# A nanobody against a BrnT family toxin

The target is a toxin of the BrnT family, which belongs to a bacterial toxin–antitoxin system. All structures and binding outcomes described here are computed, and none was measured experimentally.

Target sequence: MEYEWDEAKRLSNIEKHRVDLLDALLMFESWVFTELDDRFDYGEARFRSTGMVDGVCYVLIHAERDGRKRLISAWRGGRRDQRKYQAGYARRDQSDER

Starting nanobody (VHH): QVQLVESGGGLVQPRGSLRLSCAASGFDLSEYIVSWYRQAPGKEREMVSTIFEKFGITNYSDSVKGRFTISRDNAKNTVYLHMNSLKPEDTAVYYCNAKRGLRSPWGQGTQVTVSS

Structure prediction before any mutation:
Amino acid sequence: MEYEWDEAKRLSNIEKHRVDLLDALLMFESWVFTELDDRFDYGEARFRSTGMVDGVCYVLIHAERDGRKRLISAWRGGRRDQRKYQAGYARRDQSDER
Amino acid sequence: QVQLVESGGGLVQPRGSLRLSCAASGFDLSEYIVSWYRQAPGKEREMVSTIFEKFGITNYSDSVKGRFTISRDNAKNTVYLHMNSLKPEDTAVYYCNAKRGLRSPWGQGTQVTVSS
């Protein structure tokens, strides 16, 4: 899996959300809760992953194509995101292959 | 003590080459996303190149693609920036940054000057 991002969008994400896409990327070292991001018709499949990095909850939007994962946007997860993650983590060994 | 030390800067002729080093002590650089940045007089600091082998990341800014190569020596806990085909506009202080979550140590920088 190769990771990529647009540097202008990375800087914009820091300005808007105070989160670096590259910090959020580290969530993939551990179990993540992933769901389809179907808020809009993006013309591609997009995913929303919720994960933990050093005790901090992040939400990361990404797309996958041709063996590449493109990082799009990220922010700190709120209480709702954290509860969703915790619930999914508790059930992870039933369906999660990582 | 966590520390990053850049070295290898200097004065070089146009179309010349330099190799910058970013050596880490007090932590394992392989756990970190390592980037080279540069800052020319009167300009904002800009990203030059990034490496994180764990995730298969090797990235370059458009201004340096094809001329610069980032690499890593795990045994020496060191990341290198091989700079070829240098131009006067590459003149800057070059900084190394290692980043993992909220931990983001910086080196002190090394001056690269490409004569006109």

Residues are numbered sequentially along each chain, without an antibody numbering scheme. The site on the target combines a hydrophobic surface, formed by strand residue Y3, loop residue W5 and helical residues L22, L25, L26 and F28, with the acidic residues D20, D23, E29 and D54. Target V53, V56 and Y58 lie in strands near D54.

The starting binder covers much of the hydrophobic surface with CDR2, helped by I33 of CDR1, while K99, R100 and R103 of CDR3 pair with the acids. Framework residues Y37 and M47 meet target R10 and E7. Changes always refer to the binder, and each variant is built on and compared with the running best, initially the starting design.

## The charged contacts and their neighbours

Predicted binding with N59S/R100K worsens. In the running best, CDR2 residue N59 rests against target W5, and CDR3 residue R100 forms a salt bridge with target E29. The variant has no reliably modelled pose. Lysine keeps the charge but lacks arginine's broad hydrogen-bonding group, and serine offers less surface than asparagine, so either change could be responsible.

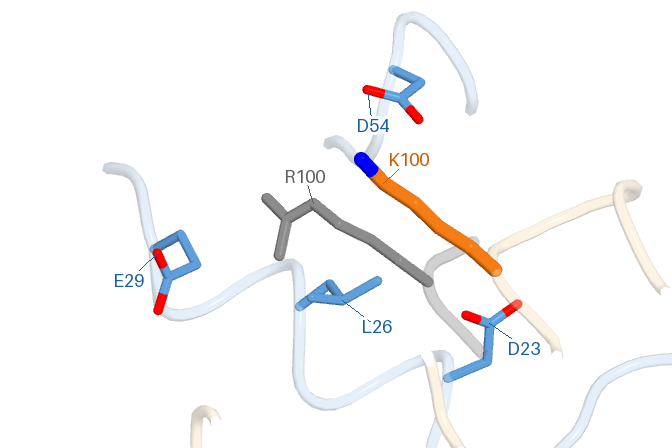
R100K near target D23, L26, E29 and D54, with the old side chain gray, the new one orange and target residues blue. Throughout, dashed lines are the polar contacts of just the one model drawn; the text follows the consensus of the predictions, so the two can differ.

The next variant, K54N/R100W, is predicted to be a much looser binder than the running best. Binder K54, in CDR2, lies against target E29 and shares that acid with R100 as a salt-bridge partner. Both replacements are neutral, and the complex can no longer be placed with confidence, plausibly because E29 loses both countercharges.

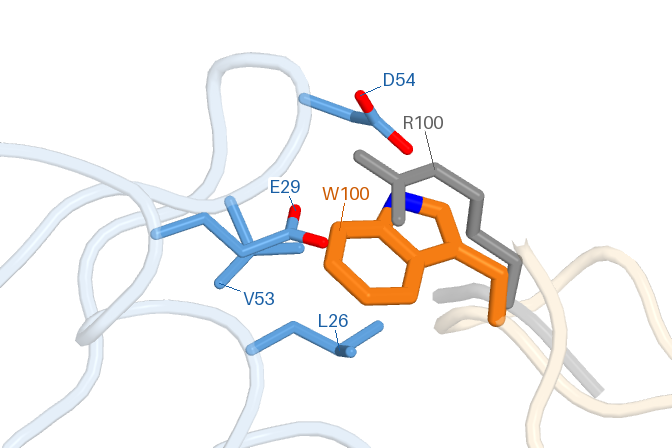
R100W with target L26, E29, V53 and D54, the variant laid onto the earlier design's pose.

There is reason to expect that T50G/R103K makes binding neither stronger nor weaker. CDR2 residue T50 gives up its packing on target W5, and the lysine does not maintain the salt bridge from R103 to target D54. The binder shifts: F55 leaves target F28 and E29, while I33, F52 and K54 pick up target D23, L22 and L26, respectively. These gains may offset the losses. The starting design remains the running best.

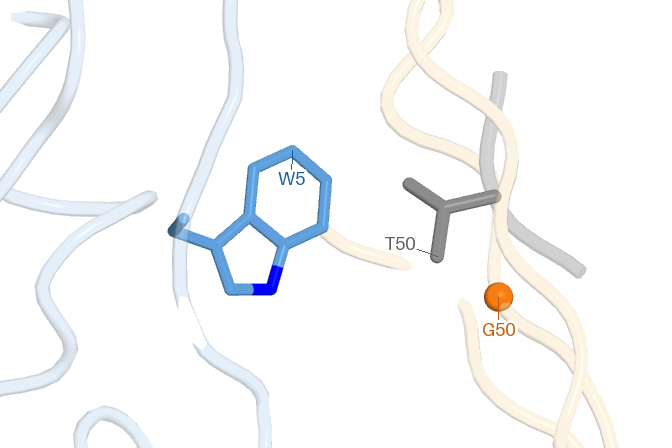
T50G beside target W5.

Predicted affinity following K54N/G101S turns out far lower. The change at 54 again removes a salt bridge to target E29, while serine adds a side chain where CDR3 glycine only grazed target D23 and L26. No dependable pose emerges. K54N is common to both large losses so far, which casts suspicion on it, but it is never tested alone.

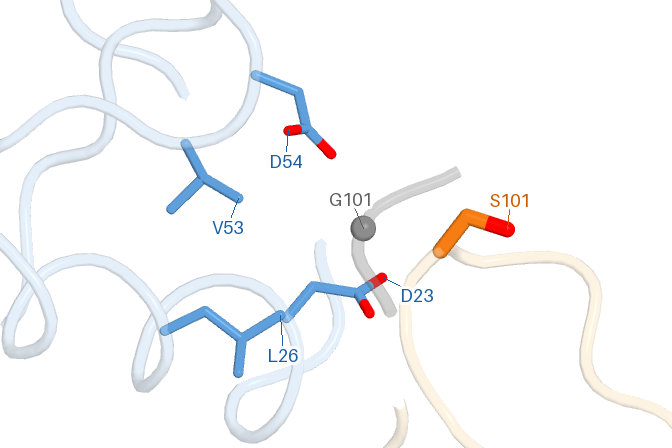
G101S near target D23, L26, V53 and D54.

## CDR2 and the hydrophobic surface

With I57Y, the modelled hold of the binder on the target loosens greatly. Binder I57 sits against the rings of target Y3 and W5, and with tyrosine the binding mode becomes uncertain. Since this is a single change, a reasonable inference is that the space beside those rings suits a compact aliphatic side chain better than a long aromatic one.

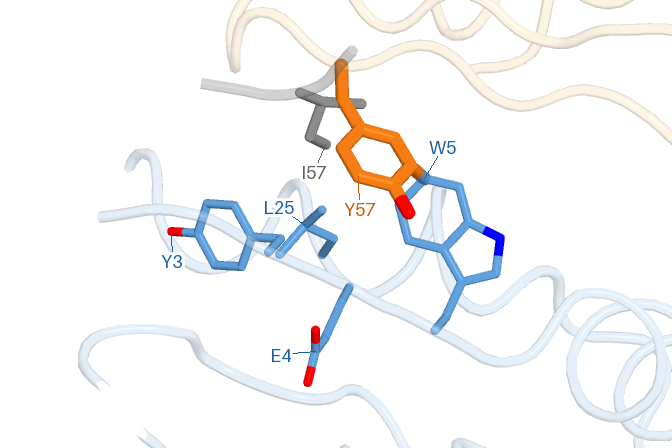
I57Y with target Y3, E4, W5 and L25.

With F55I/I57R, the binder likely ranks far below the running best. Binder F55 spans target Y3, L25, F28 and E29, so both changes fall on the hydrophobic face of CDR2, and the model finds no convincing pose. A long, charged arginine seems ill suited to the space beside Y3 and W5, although this variant cannot separate its effect from that of F55I.

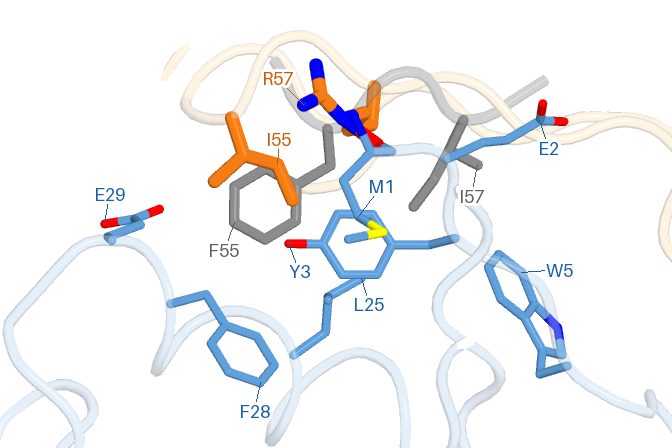
F55I/I57R with target Y3, W5, L25, F28 and E29.

Predicted binding with F55L improves. Leucine reaches the same target residues as phenylalanine, namely Y3, L25, F28 and E29, and neighbouring binder F52 now also lies against E29. The smaller aliphatic side chain may let the loop settle more comfortably than a rigid ring does. F55L is carried forward.

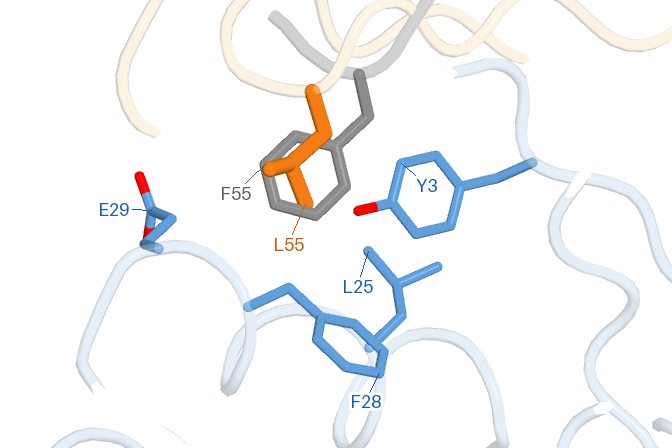
F55L among target Y3, L25, F28 and E29.

The variant I57V/L102S is predicted to be a tighter binder than the running best. Valine keeps the contacts with target Y3 and W5, but loses one with L25 that I57 makes in the F55L design. CDR3 position 102 has no persistent target contact as either leucine or serine. Trimming 57 might ease the fit, and serine might suit an exposed position, but the contacts do not explain the gain. Both changes are carried forward.

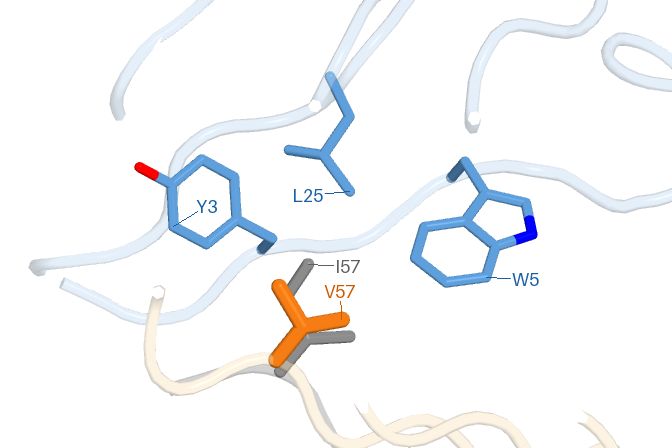
I57V with target Y3, W5 and L25.

There is reason to expect that L55F/V57I makes binding much weaker. This restores the original CDR2 while retaining S102. Both larger side chains keep the existing contacts, F55 adds target L26, and binder K54 regains its packing and salt bridge with E29. However, binder F52 leaves E29, and R100 loses a salt bridge to target D54 that is present in the running best. The smaller pair is therefore favored here, perhaps because extra bulk in CDR2 disturbs contacts as distant as CDR3.

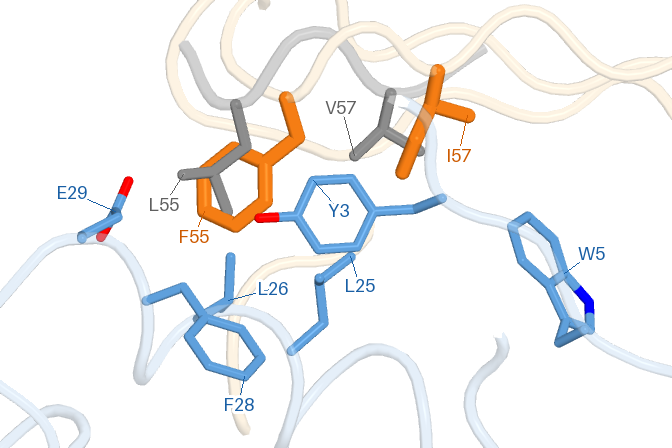
L55F/V57I with target Y3, W5, L25, L26, F28 and E29.

## The meeting of CDR2 and CDR3

Predicted affinity following T50Y/R100G turns out far lower. In the running best, R100 lies on target L26 and bridges both E29 and D54, none of which a glycine can reproduce. Tyrosine also brings a large ring to where T50 meets target W5. The pose is unresolved, and lost charge pairing, crowding or both could account for this.

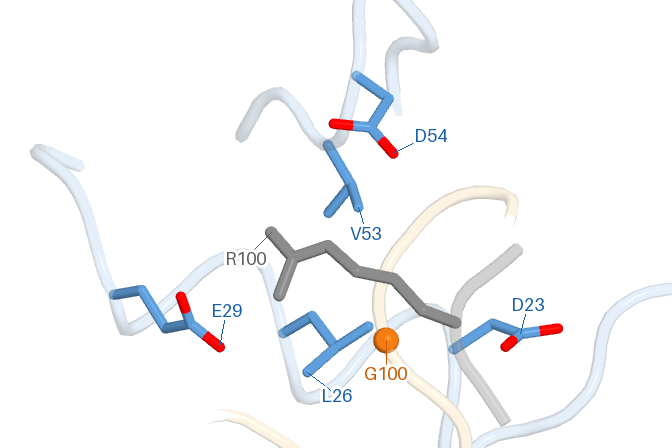
R100G near target D23, L26, E29, V53 and D54.

With L55Y, the modelled hold on the target loosens sharply. Leucine fits among target Y3, L25, F28 and E29, whereas the tyrosine variant yields no trustworthy pose. Tyrosine restores aromatic bulk and adds a hydroxyl that may be costly to bury, consistent with the earlier preference for leucine over phenylalanine.

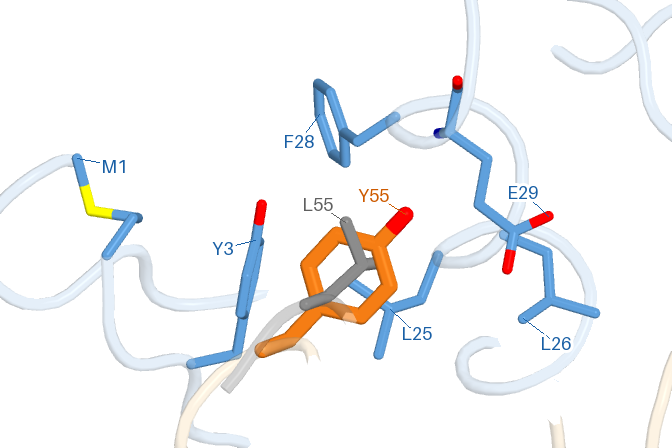
L55Y with target Y3, L25, L26, F28 and E29.

With S35T/R100M, the binder likely ranks far below the running best. CDR1 position 35 stays out of steady contact, and methionine preserves none of arginine's interactions with target L26, E29 and D54. Binder G101 also loses a backbone hydrogen bond to target D23. In return, binder K54 bridges to E29, K99 reaches target L22, and binder E31 no longer sits near the like-charged E29. These gains evidently fall short, suggesting that a long side chain without charge is insufficient at 100.

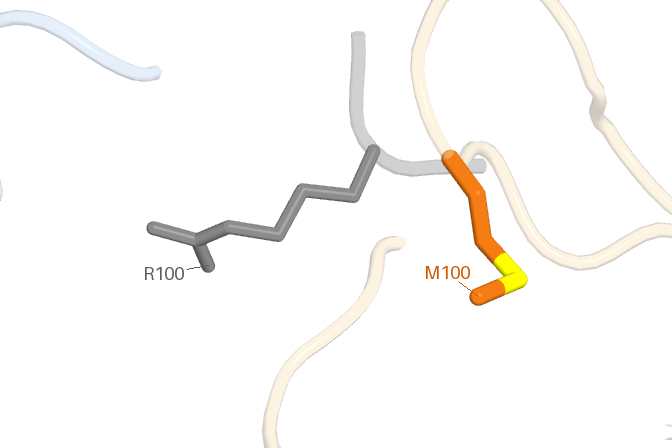
R100M, with the old binder laid onto the new pose and no target residue close enough to be drawn.

Predicted binding with G101L holds. The backbone hydrogen bond to target D23 survives, and the new side chain lies against target D23, V53, D54 and Y58. There is evidently room for leucine, though the added contact brings no clear benefit, possibly because it partly covers charged groups. The change is not adopted from this variant.

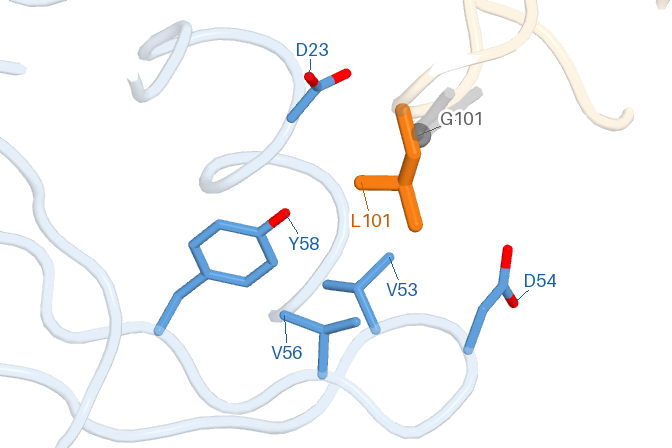
G101L with target D23, V53, D54, V56 and Y58.

The variant F52I is predicted to be a tighter binder than the running best. Phenylalanine at this CDR2 position packs against target L26 and E29, while isoleucine only brushes L25 and L26. Binder K99 also loses its packing on target D20, and G101 its hydrogen bond to D23. The contacts thus fail to explain the gain, although relief of crowding is possible. F52I is carried forward.

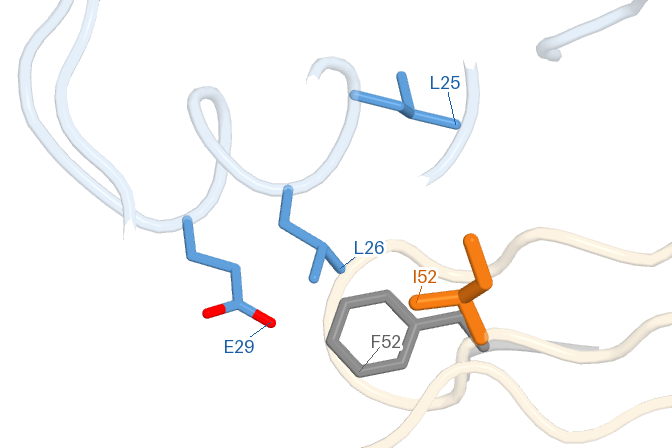
F52I near target L25, L26 and E29.

There is reason to expect that I52V/R100L makes binding much weaker. Valine skims target L25 and L26 just as isoleucine does, but leucine at 100 loses the contact with L26 and the salt bridges to E29 and D54. Binder K99 regains its packing on target D20. The loss of arginine is the likelier cause, though I52V is not tested separately.

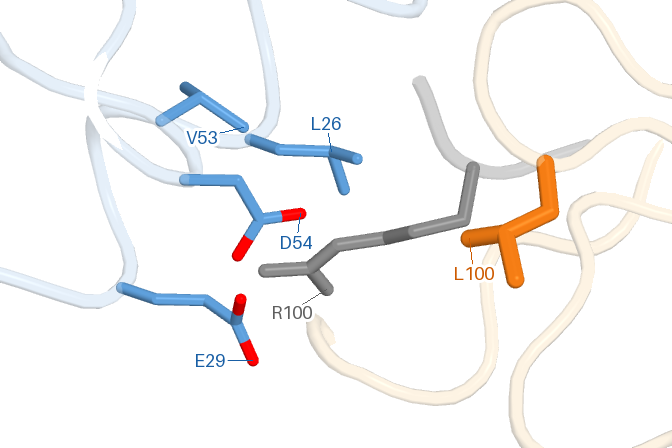
R100L near target L26, E29, V53 and D54.

Predicted affinity following G101L/S104N turns out higher. In the running best, G101 makes only a glancing contact with target D23. Leucine restores the backbone hydrogen bond and packs against target D23, V53 and V56, while CDR3 position 104 has no lasting contact before or after. Because G101L alone was neutral when 52 was phenylalanine, the gain may reflect the new background, an indirect effect of N104, or both. Both changes are carried forward.

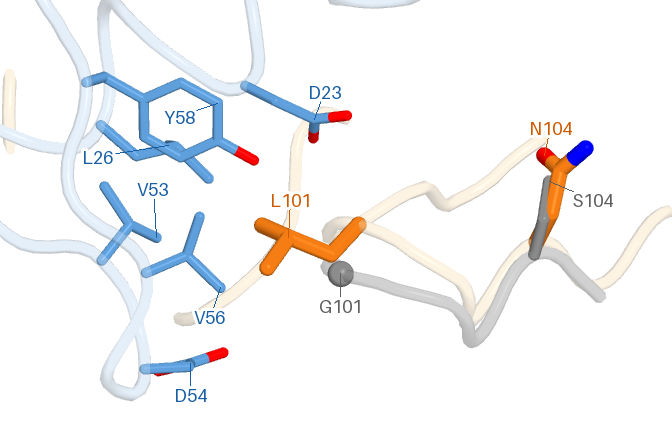
G101L/S104N with target D23, L26, V53, D54, V56 and Y58.

With L55I, the modelled hold on the target is unchanged. Isoleucine meets target L25, F28 and E29, as leucine does in the running best, so either aliphatic isomer appears to fit. This also points toward the arginine as the problem in F55I/I57R, although the background differs. L55 is retained.

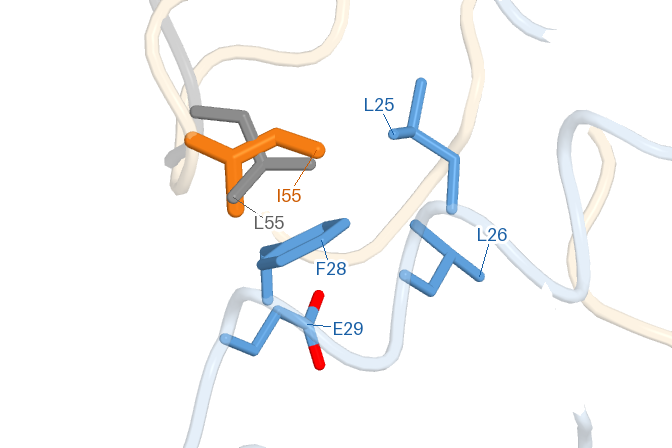
L55I with target L25, L26, F28 and E29.

## The resulting interface

The best design overall carries F52I/F55L/I57V/G101L/L102S/S104N. It is predicted to bind far better than the starting design, and its interface is modelled with confidence.

Final sequence: QVQLVESGGGLVQPRGSLRLSCAASGFDLSEYIVSWYRQAPGKEREMVSTIIEKLGVTNYSDSVKGRFTISRDNAKNTVYLHMNSLKPEDTAVYYCNAKRLSRNPWGQGTQVTVSS

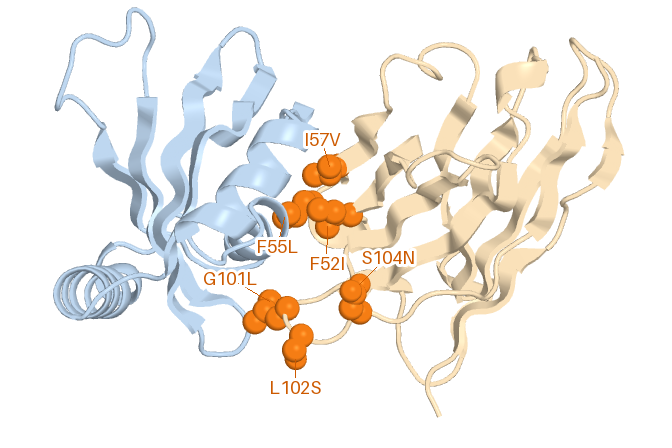
The whole final complex, with the target pale blue, the binder pale orange and side chains that differ from the start as orange spheres.

On the target's hydrophobic surface, the predictions favor compact aliphatic side chains in CDR2: leucine or isoleucine at 55 against L25, F28 and E29, valine at 57 against Y3 and W5, and isoleucine over phenylalanine at 52. Binder I33 covers target L22 and L26, T50 and N59 meet W5, and M47 meets E7, although their individual contributions are not established.

At the acidic residues, the predictions favor positive charge in CDR3. Binder K99, never varied, pairs with target D20 and D23, while R100 lies across L26 and bridges E29 and D54. Every variant replacing R100 is predicted to bind less well, even with lysine, though each includes a second change. Position 101 accommodates a leucine that reaches target V53 and V56 while its backbone hydrogen-bonds to D23.

The predictions argue against aromatic residues at 55, long or bulky residues at 57 and replacement of R100, and less firmly against K54N. On this target, they favor a well-fitting hydrophobic face with intact CDR3 salt bridges over simply adding contacts.